# Tuning a nanobody against a Luteimonas acyl carrier protein

The target, a Luteimonas acyl carrier protein (possibly one domain of it): MENSAILRRLTEMLQERVGSTDIPITAQTRLQELGIDSIIQVDIMLDLESELDFTFKSMSLPKDPTVEQIVALIQDAMAGGQTA

The starting nanobody, numbered sequentially rather than by an antibody scheme: QVQLQESGGGLVQAGGSLRLSCAASGSISGITAMGWYRQAPGKQRELVAVILGGEILYADSVKGRFTISRDNAKNTVYLQMDSLRPEDTAVYYCNAWSSGPRPQRYWGQGTQVTVSS

Computed backbone of the complex, before any changes:
């Protein structure tokens, strides 16, 4: 799966939780800036696993992660589990 | 395959308590997380409590009122719901995440919790 597709889907999920479009969501946006707490973060990660058919290597994210850090974790997990 | 069986729902007055149970059976060795979702009419399903690799997380709306616990010998998770409010009214679903041969969620049938004022 391409990096841009993962970023797009993650951004959509974050937008749904925030509800407002006043806060720009970019690759450098931190989840805490959006008011997303730990359980919402876990919920998003578990939804991504089932939707994109992969398993995170760890559900322990870096403290206060950016969007691009999460995308990188997804790509890393998919590279370890993906097949051509 | 994993089968999940919920029990413990019902009608209760505001301020009351209920305890939900979810027993897992089948190919349970791959389960990495178990938790409870709820869905009220016209609203999105939301995760309210989860046990993930020994860590426990709660939604802010239920912290201090709900307690998730696990009995490993029975492969059962519980949700103790205290100080119930009308806004807790929903169908509560048990969910398990399994890494299996492919990552997969398993859902229970759901149990109705109705909190009357």
């Amino acid at each position: 799966m391409e990096n841009s597709a993962i970023l797009r889907r993650l951004t959509e999920m974050l937008q749904e939780r925030v509800g407002s479009t006043d806060i720009p969501i970019t690759a450098q946006t931190r989840l805490q800036e959006l008011g997303i707490d730990s359980i919402i973060q876990v919920d998003i990660m578990l939804d991504l696993e089932s939707e994109l058919d992969f398993t995170f290597k760890s559900m322990s994210l870096p403290k206060d992660p950016t969007v691009e850090q999460i995308v990188a974790l997804i790509q890393d997990a998919m590279a370890g589990g993906q097949t051509a | 395959q994993v089968q999940l069986q919920e029990s413990g729902g019902g009608l209760v007055q505001a301020g009351g308590s209920l305890r939900l149970s979810c027993a897992a059976s089948g190919s349970i060795s791959g389960i990495t997380a178990m938790g409870w979702y709820r869905q009220a009419p016209g609203k999105q399903r939301e995760l309210v409590a989860v046990i993930l690799g020994g860590e426990i997380l709660y939604a802010d709306s239920v912290k201090g009122r709900f307690t998730i616990s696990r009995d490993n010998a029975k492969n059962t998770v519980y949700l103790q719901m205290d100080s119930l409010r009308p806004e807790d009214t929903a169908v509560y679903y048990c969910n398990a995440w399994s890494s299996g041969p492919r990552p997969q969620r398993y859902w229970g049938q759901g149990t109705q919790v109705t909190v009357s004022s």

The site is a largely helical surface where the target's hydrophobic Ile39, Val42, Leu46 and Met59 lie among acidic residues. The binder's Leu47, Val50, Leu52 and Leu57 gather around target Ile39 and Val42, while its framework Tyr37 hydrogen-bonds to target Asp43. From CDR3, Trp97 covers target Leu46, and two arginines reach target Asp47 and Asp53.

All structures and outcomes here are computed, with no measured affinities behind them. Each mutant is built on and compared with the best design so far, which I call the template.

## The CDR3 tip and target Asp53

The predicted outcome of p.Arg102Tyr is an essentially unchanged complex. Binder Arg102 forms a salt bridge with target Asp53, whereas tyrosine finds no lasting partner. The bridge therefore looks dispensable, perhaps because water competes well for charges at an interface's edge.

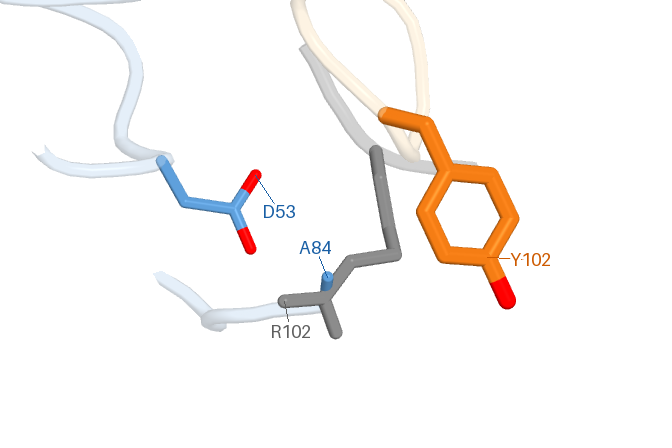
Close-up of p.Arg102Tyr with target Asp53 and Ala84, showing the old side chain in gray, the new one in orange and the target's residues in blue. Throughout, dashed lines are the polar contacts of just the one model drawn; only those that persist from model to model count as bonds in the text.

The model says p.Arg102Lys leaves the interface about as strong as before. Lysine keeps the positive charge but only grazes target Asp53, so again the bridge goes at no apparent cost.

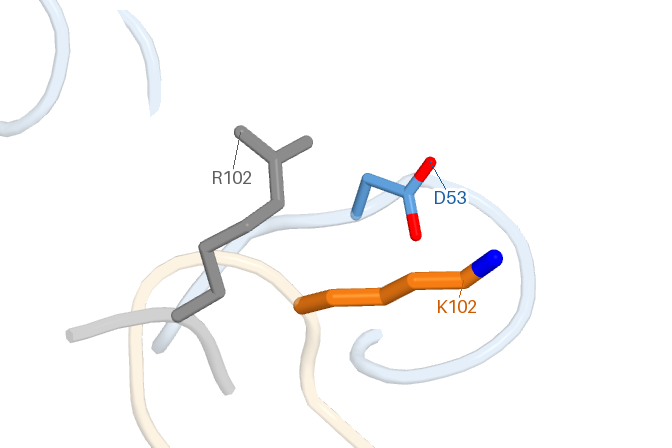
Close-up of p.Arg102Lys with target Asp53.

Together, p.Val50Ala, p.Arg102Asn and p.Pro103Asn seem unfavorable to predicted binding. The mutant has no reliable pose, so only the old contacts can guide us. Binder Val50 packs against target Ile39, and Pro103 against target Asp53 and Phe54. Given the tolerance at 102, I suspect the smaller side chain at 50 or the loss of proline's rigidity, but neither is isolated.

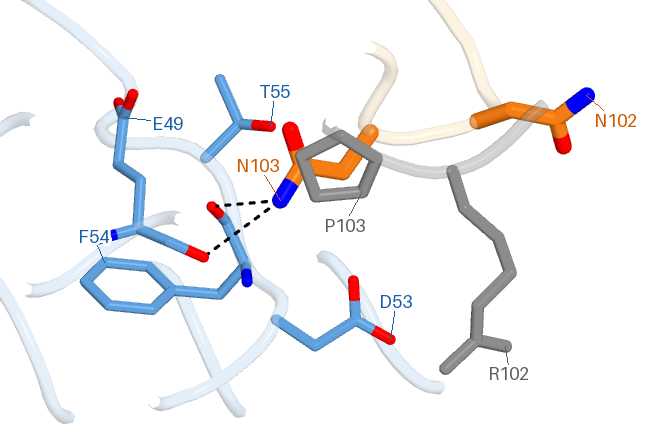
Close-up of p.Pro103Asn and p.Arg102Asn with target Glu49, Asp53, Phe54 and Thr55.

Adding p.Arg102Ser should make little difference to predicted binding. Serine merely brushes target Asp53. Aromatic, charged and small polar side chains all fare alike here, and the template keeps Arg102.

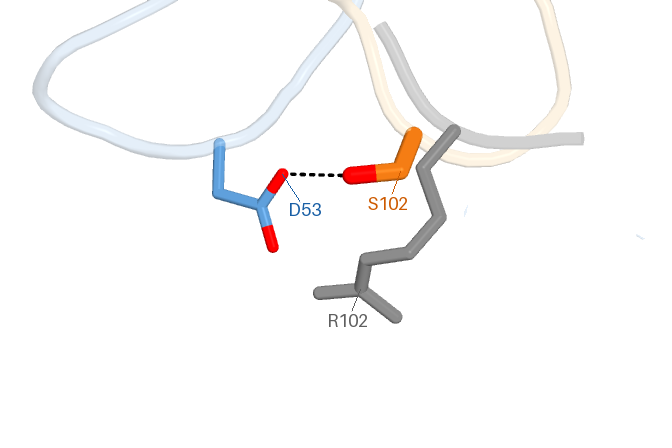
Close-up of p.Arg102Ser with target Asp53.

## CDR2 and the CDR3 flanks

I'd call p.Leu57Arg with p.Pro103Leu a predicted loser for binding. No convincing pose emerges. In the template, binder Leu57 rests on target Ser38, Ile39 and Val42, a mostly nonpolar patch that plausibly suits a charged group poorly. Replacing Pro103 could also disturb the loop beside target Asp53 and Phe54, so either mutation may be responsible.

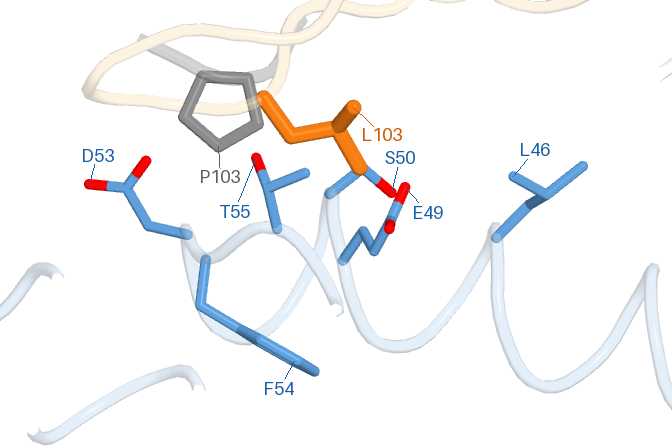
Close-up of p.Pro103Leu, laid onto the template's pose, with target Leu46, Glu49, Ser50, Asp53, Phe54 and Thr55.

In this binder, p.Tyr58Asp does not appreciably alter computed binding. Both side chains only skim target Ile39, suggesting a peripheral position. Binder Arg105 gains a hydrogen bond to the backbone of target Asp43, without evident benefit, and the template stays.

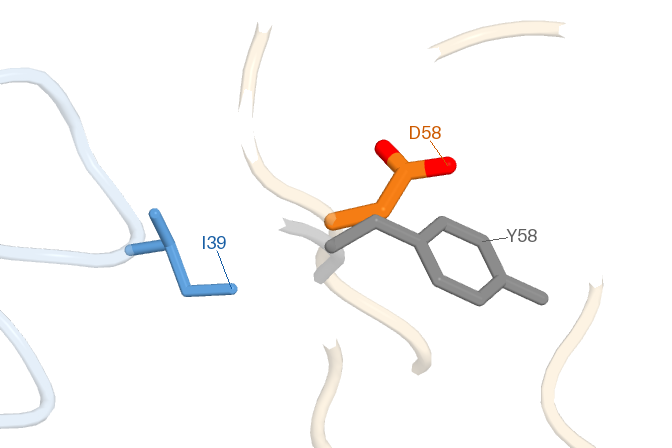
Close-up of p.Tyr58Asp with target Ile39.

The predicted outcome of p.Leu52Pro is a less stable complex. Binder Leu52 packs against target Val42 and Met59, and the mutant cannot be placed with confidence. Proline has less reach, lacks a backbone NH and constrains the chain, so it may both give up that packing and distort CDR2.

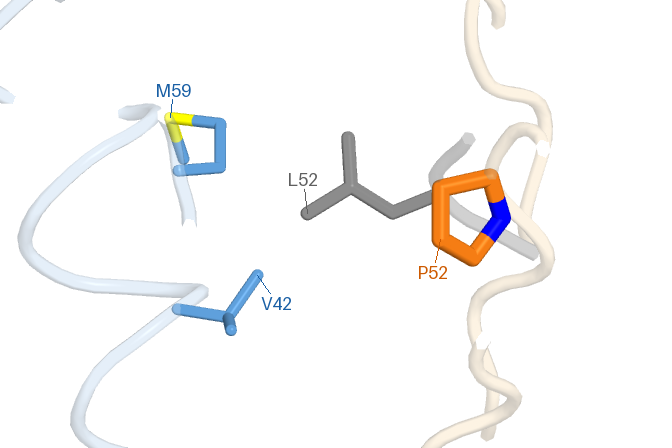
Close-up of p.Leu52Pro, laid onto the template's pose, with target Val42 and Met59.

The model says p.Leu52Ile with p.Pro103Ser leaves the interface's strength about the same. Binder Ile52 keeps target Met59 but loses Val42. Ser103 trades proline's packing for hydrogen bonds, one from its backbone to target Asp53 and one to the backbone of target Phe54. Binder Gln44 also bonds to the backbone of target Glu16. Gains and losses may cancel, and neither mutation is kept.

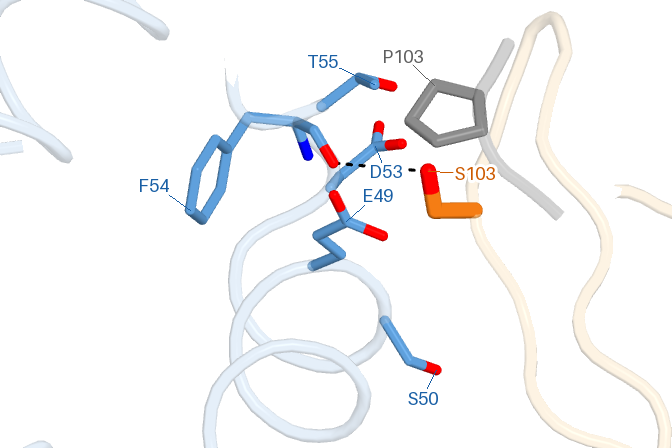
Close-up of p.Pro103Ser with target Glu49, Ser50, Asp53, Phe54 and Thr55.

It seems that p.Arg102Leu with p.Arg105Ser is unfavorable to modelled binding. The pose becomes uncertain, and the arginines that bridged to target Asp53 and Asp47, respectively, are both gone. Since 102 tolerates other changes, 105 is the likelier culprit, although removing two positive charges opposite an acidic surface could matter in itself.

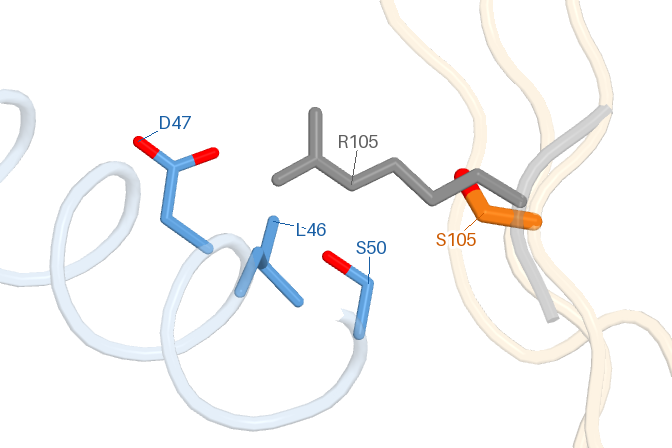
Close-up of p.Arg105Ser, laid onto the template's pose, with target Leu46, Asp47 and Ser50.

## CDR1, CDR3 and their neighbors

Adding p.Thr32Asp and p.Ser99Arg should make predicted binding tighter. Binder position 32 has no stable target contact before or after, and Ser99 has none either. Arg99, however, lies against target Leu46, Glu49 and Met59, forms a salt bridge with Glu49, and hydrogen-bonds through its backbone to target Thr55. The backbone of binder Gly100 bonds to Thr55 too.

Arginine suits such a mixed surface, with a nonpolar stem for packing and a charged tip for the carboxylate. The contacts point to Arg99, though it is never tested alone. Both mutations enter the template.

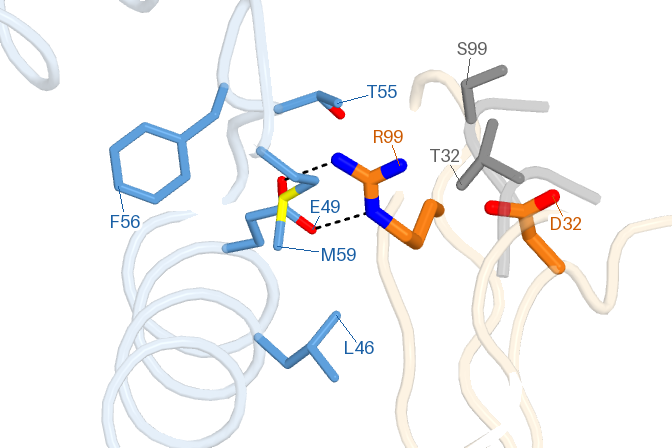
Close-up of p.Ser99Arg and p.Thr32Asp with target Leu46, Glu49, Thr55, Phe56 and Met59.

I'd call the trio p.Leu52Val, p.Ala59Ile and p.Pro103Thr a loser for predicted binding. Binder Val52 holds target Met59 but not Val42, while Ile59 packs on target Ile39, which alanine hardly reached. Thr103 retains target Glu49 and gains a backbone hydrogen bond to Asp53, but loses proline's packing on Asp53 and Phe54. Elsewhere, binder Arg102 settles against target Asp53, Arg99 leaves target Leu46, and Gly100 loses its bond. These mixed changes single out no cause.

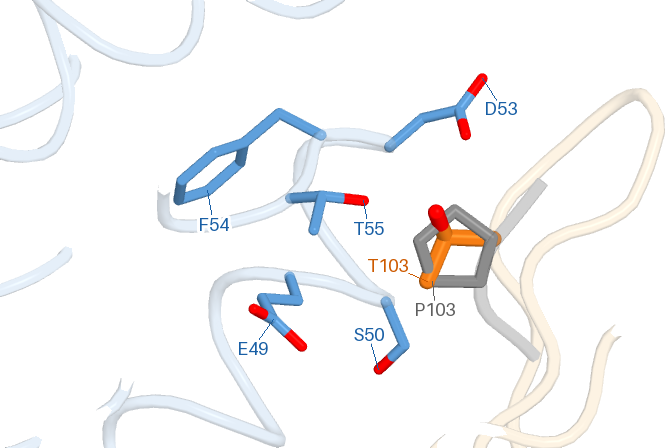
Close-up of p.Pro103Thr with target Glu49, Ser50, Asp53, Phe54 and Thr55.

In this binder, p.Tyr58Phe with p.Arg102Lys leaves computed binding much as it is. Phe58 is as marginal to target Ile39 as tyrosine, and this time Lys102 preserves the salt bridge to target Asp53. Both swaps are conservative, and neither is carried forward.

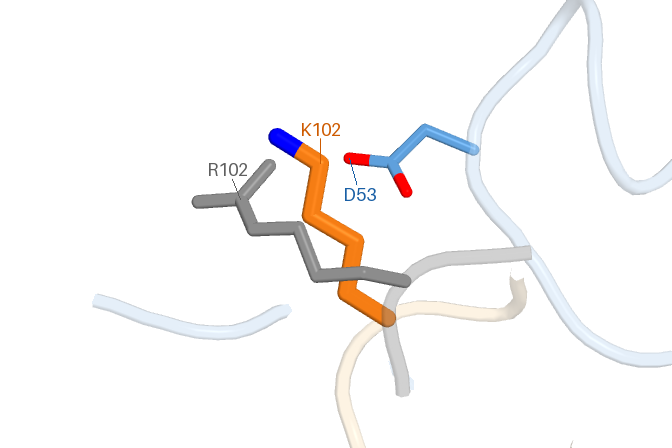
Close-up of p.Arg102Lys with target Asp53.

## Around target Leu46

The predicted outcome of p.Trp97Tyr is a more stable complex. Binder Trp97 packs only on target Leu46. Tyrosine keeps that contact and adds both packing and a hydrogen bond with target Glu49, so a slimmer ring with a hydroxyl appears to fit this boundary between nonpolar and acidic surface better.

Nearby, binder Arg102 packs on target Asp53, Pro103 reaches target Ser50, and Arg105 bonds to the backbone of target Asp43. Binder Arg99 leaves target Leu46 and Gly100 loses its bond to target Thr55, so neither contact looks essential. Tyr97 joins the template.

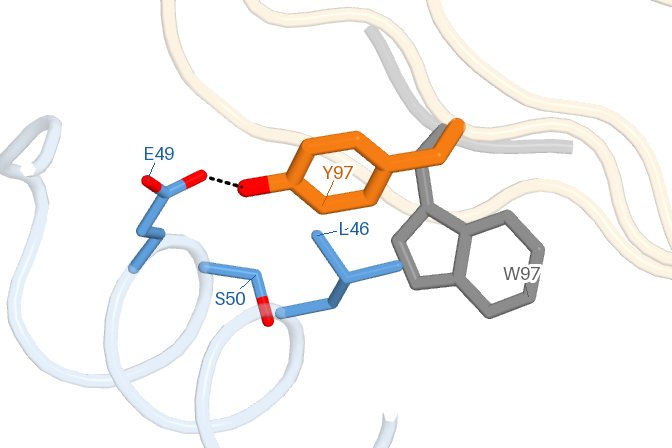
Close-up of p.Trp97Tyr with target Leu46, Glu49 and Ser50.

The model says p.Leu57Arg, p.Tyr97Ile and p.Arg105Ser together weaken the interface severely. There is no trustworthy pose to inspect. Three sets of contacts are at stake: binder Leu57 on target Ile39 and Val42, Tyr97 on target Leu46 and Glu49, and Arg105's salt bridges to target Asp43 and Asp47. Arg57 and Ser105 have each appeared in a losing mutant already, but always with other mutations.

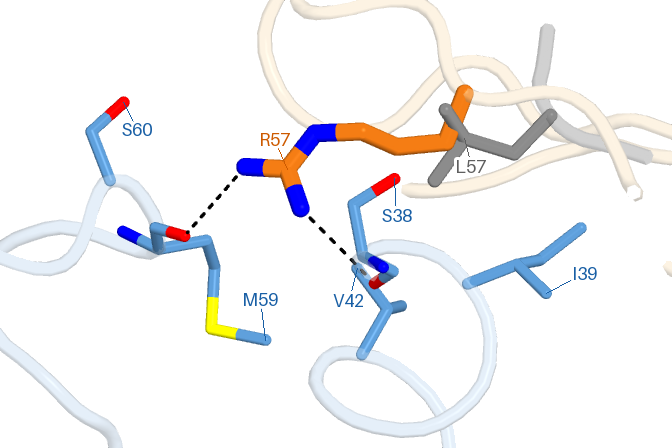
Close-up of p.Leu57Arg with target Ser38, Ile39, Val42, Met59 and Ser60.

It seems that p.Arg105His is favorable to predicted binding. Binder Arg105's two salt bridges and its bond to the backbone of target Asp43 give way to a hydrogen bond from histidine to target Asp47. Binder Tyr97 also gains a bond to the backbone of target Leu46. A full positive charge is apparently unnecessary here. The compact ring may simply fit better, while still offering reach that serine lacks. His105 goes into the template.

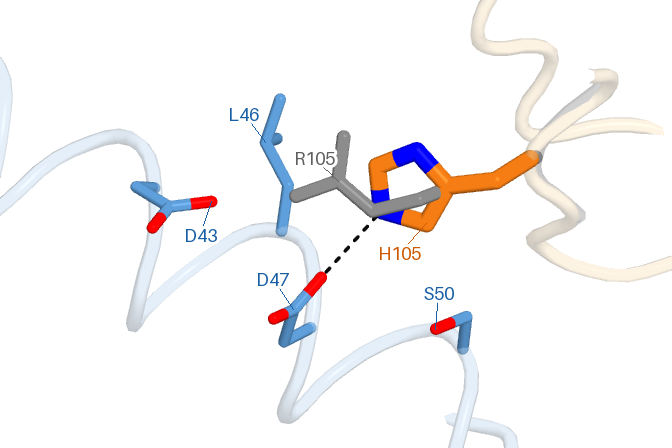
Close-up of p.Arg105His with target Asp43, Leu46, Asp47 and Ser50.

Adding p.Ser29Ala, p.Met34Leu and p.Leu52Ile should tighten modelled binding. Binder positions 29 and 34 make no sustained target contact in either form, so any effect is presumably indirect. Leu52 by now only grazes target Val42 and Met59, whereas Ile52 packs on target Leu46 and Met59. Binder Leu57 regains target Ser38, and Asp60 loses its packing and backbone bond with target Asp37.

Better hydrophobic packing is a plausible reason, but Ile52 was earlier part of a neutral pair, so context or its companions may matter. All three mutations are kept.

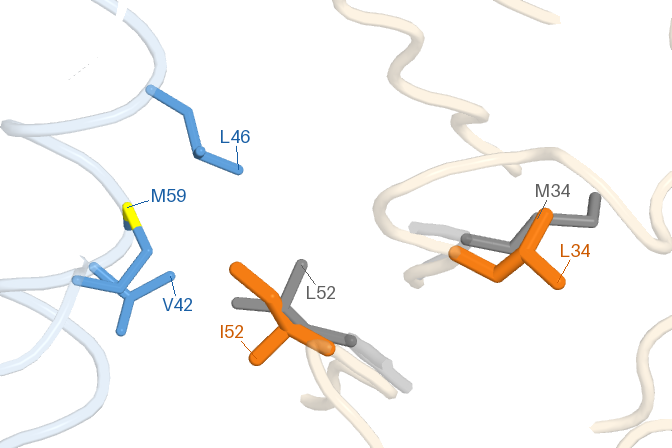
Close-up of p.Leu52Ile and p.Met34Leu with target Val42, Leu46 and Met59.

## The interface as a whole

The best design overall is that last mutant: QVQLQESGGGLVQAGGSLRLSCAASGSIAGIDALGWYRQAPGKQRELVAVIIGGEILYADSVKGRFTISRDNAKNTVYLQMDSLRPEDTAVYYCNAYSRGPRPQHYWGQGTQVTVSS

It carries p.Ser29Ala, p.Thr32Asp, p.Met34Leu, p.Leu52Ile, p.Trp97Tyr, p.Ser99Arg and p.Arg105His. Its predicted binding is far better than the starting nanobody's, though the modelled interface is only moderately confident.

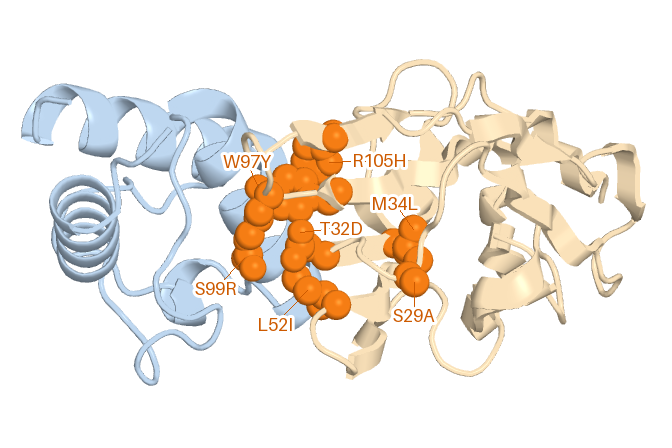
The whole final complex, with the target pale blue, the binder pale orange and side chains that differ from the start as orange spheres.

The predictions favor a hydrophobic cover for target Ile39, Val42, Leu46 and Met59, supplied by binder Leu47, Val50, Ile52 and Leu57. Around it they favor side chains that both pack and pair with acids: binder Tyr97 and Arg99 at target Glu49, and His105 at target Leu46 and Asp47. Binder Tyr37 keeps its hydrogen bond to target Asp43, and Asp60 remains near the like-charged target Asp37, but neither is tested. Binder positions 58 and 102 look permissive, and proline is the safer choice at 103, with serine tolerated in one pairing.

The clearest thing to avoid is proline at binder position 52. Alanine at 50, arginine at 57, isoleucine at 97 and serine at 105 are also suspect, though each appears only in combinations. Above all, the predictions favor a close fit over simply collecting salt bridges on this acidic target.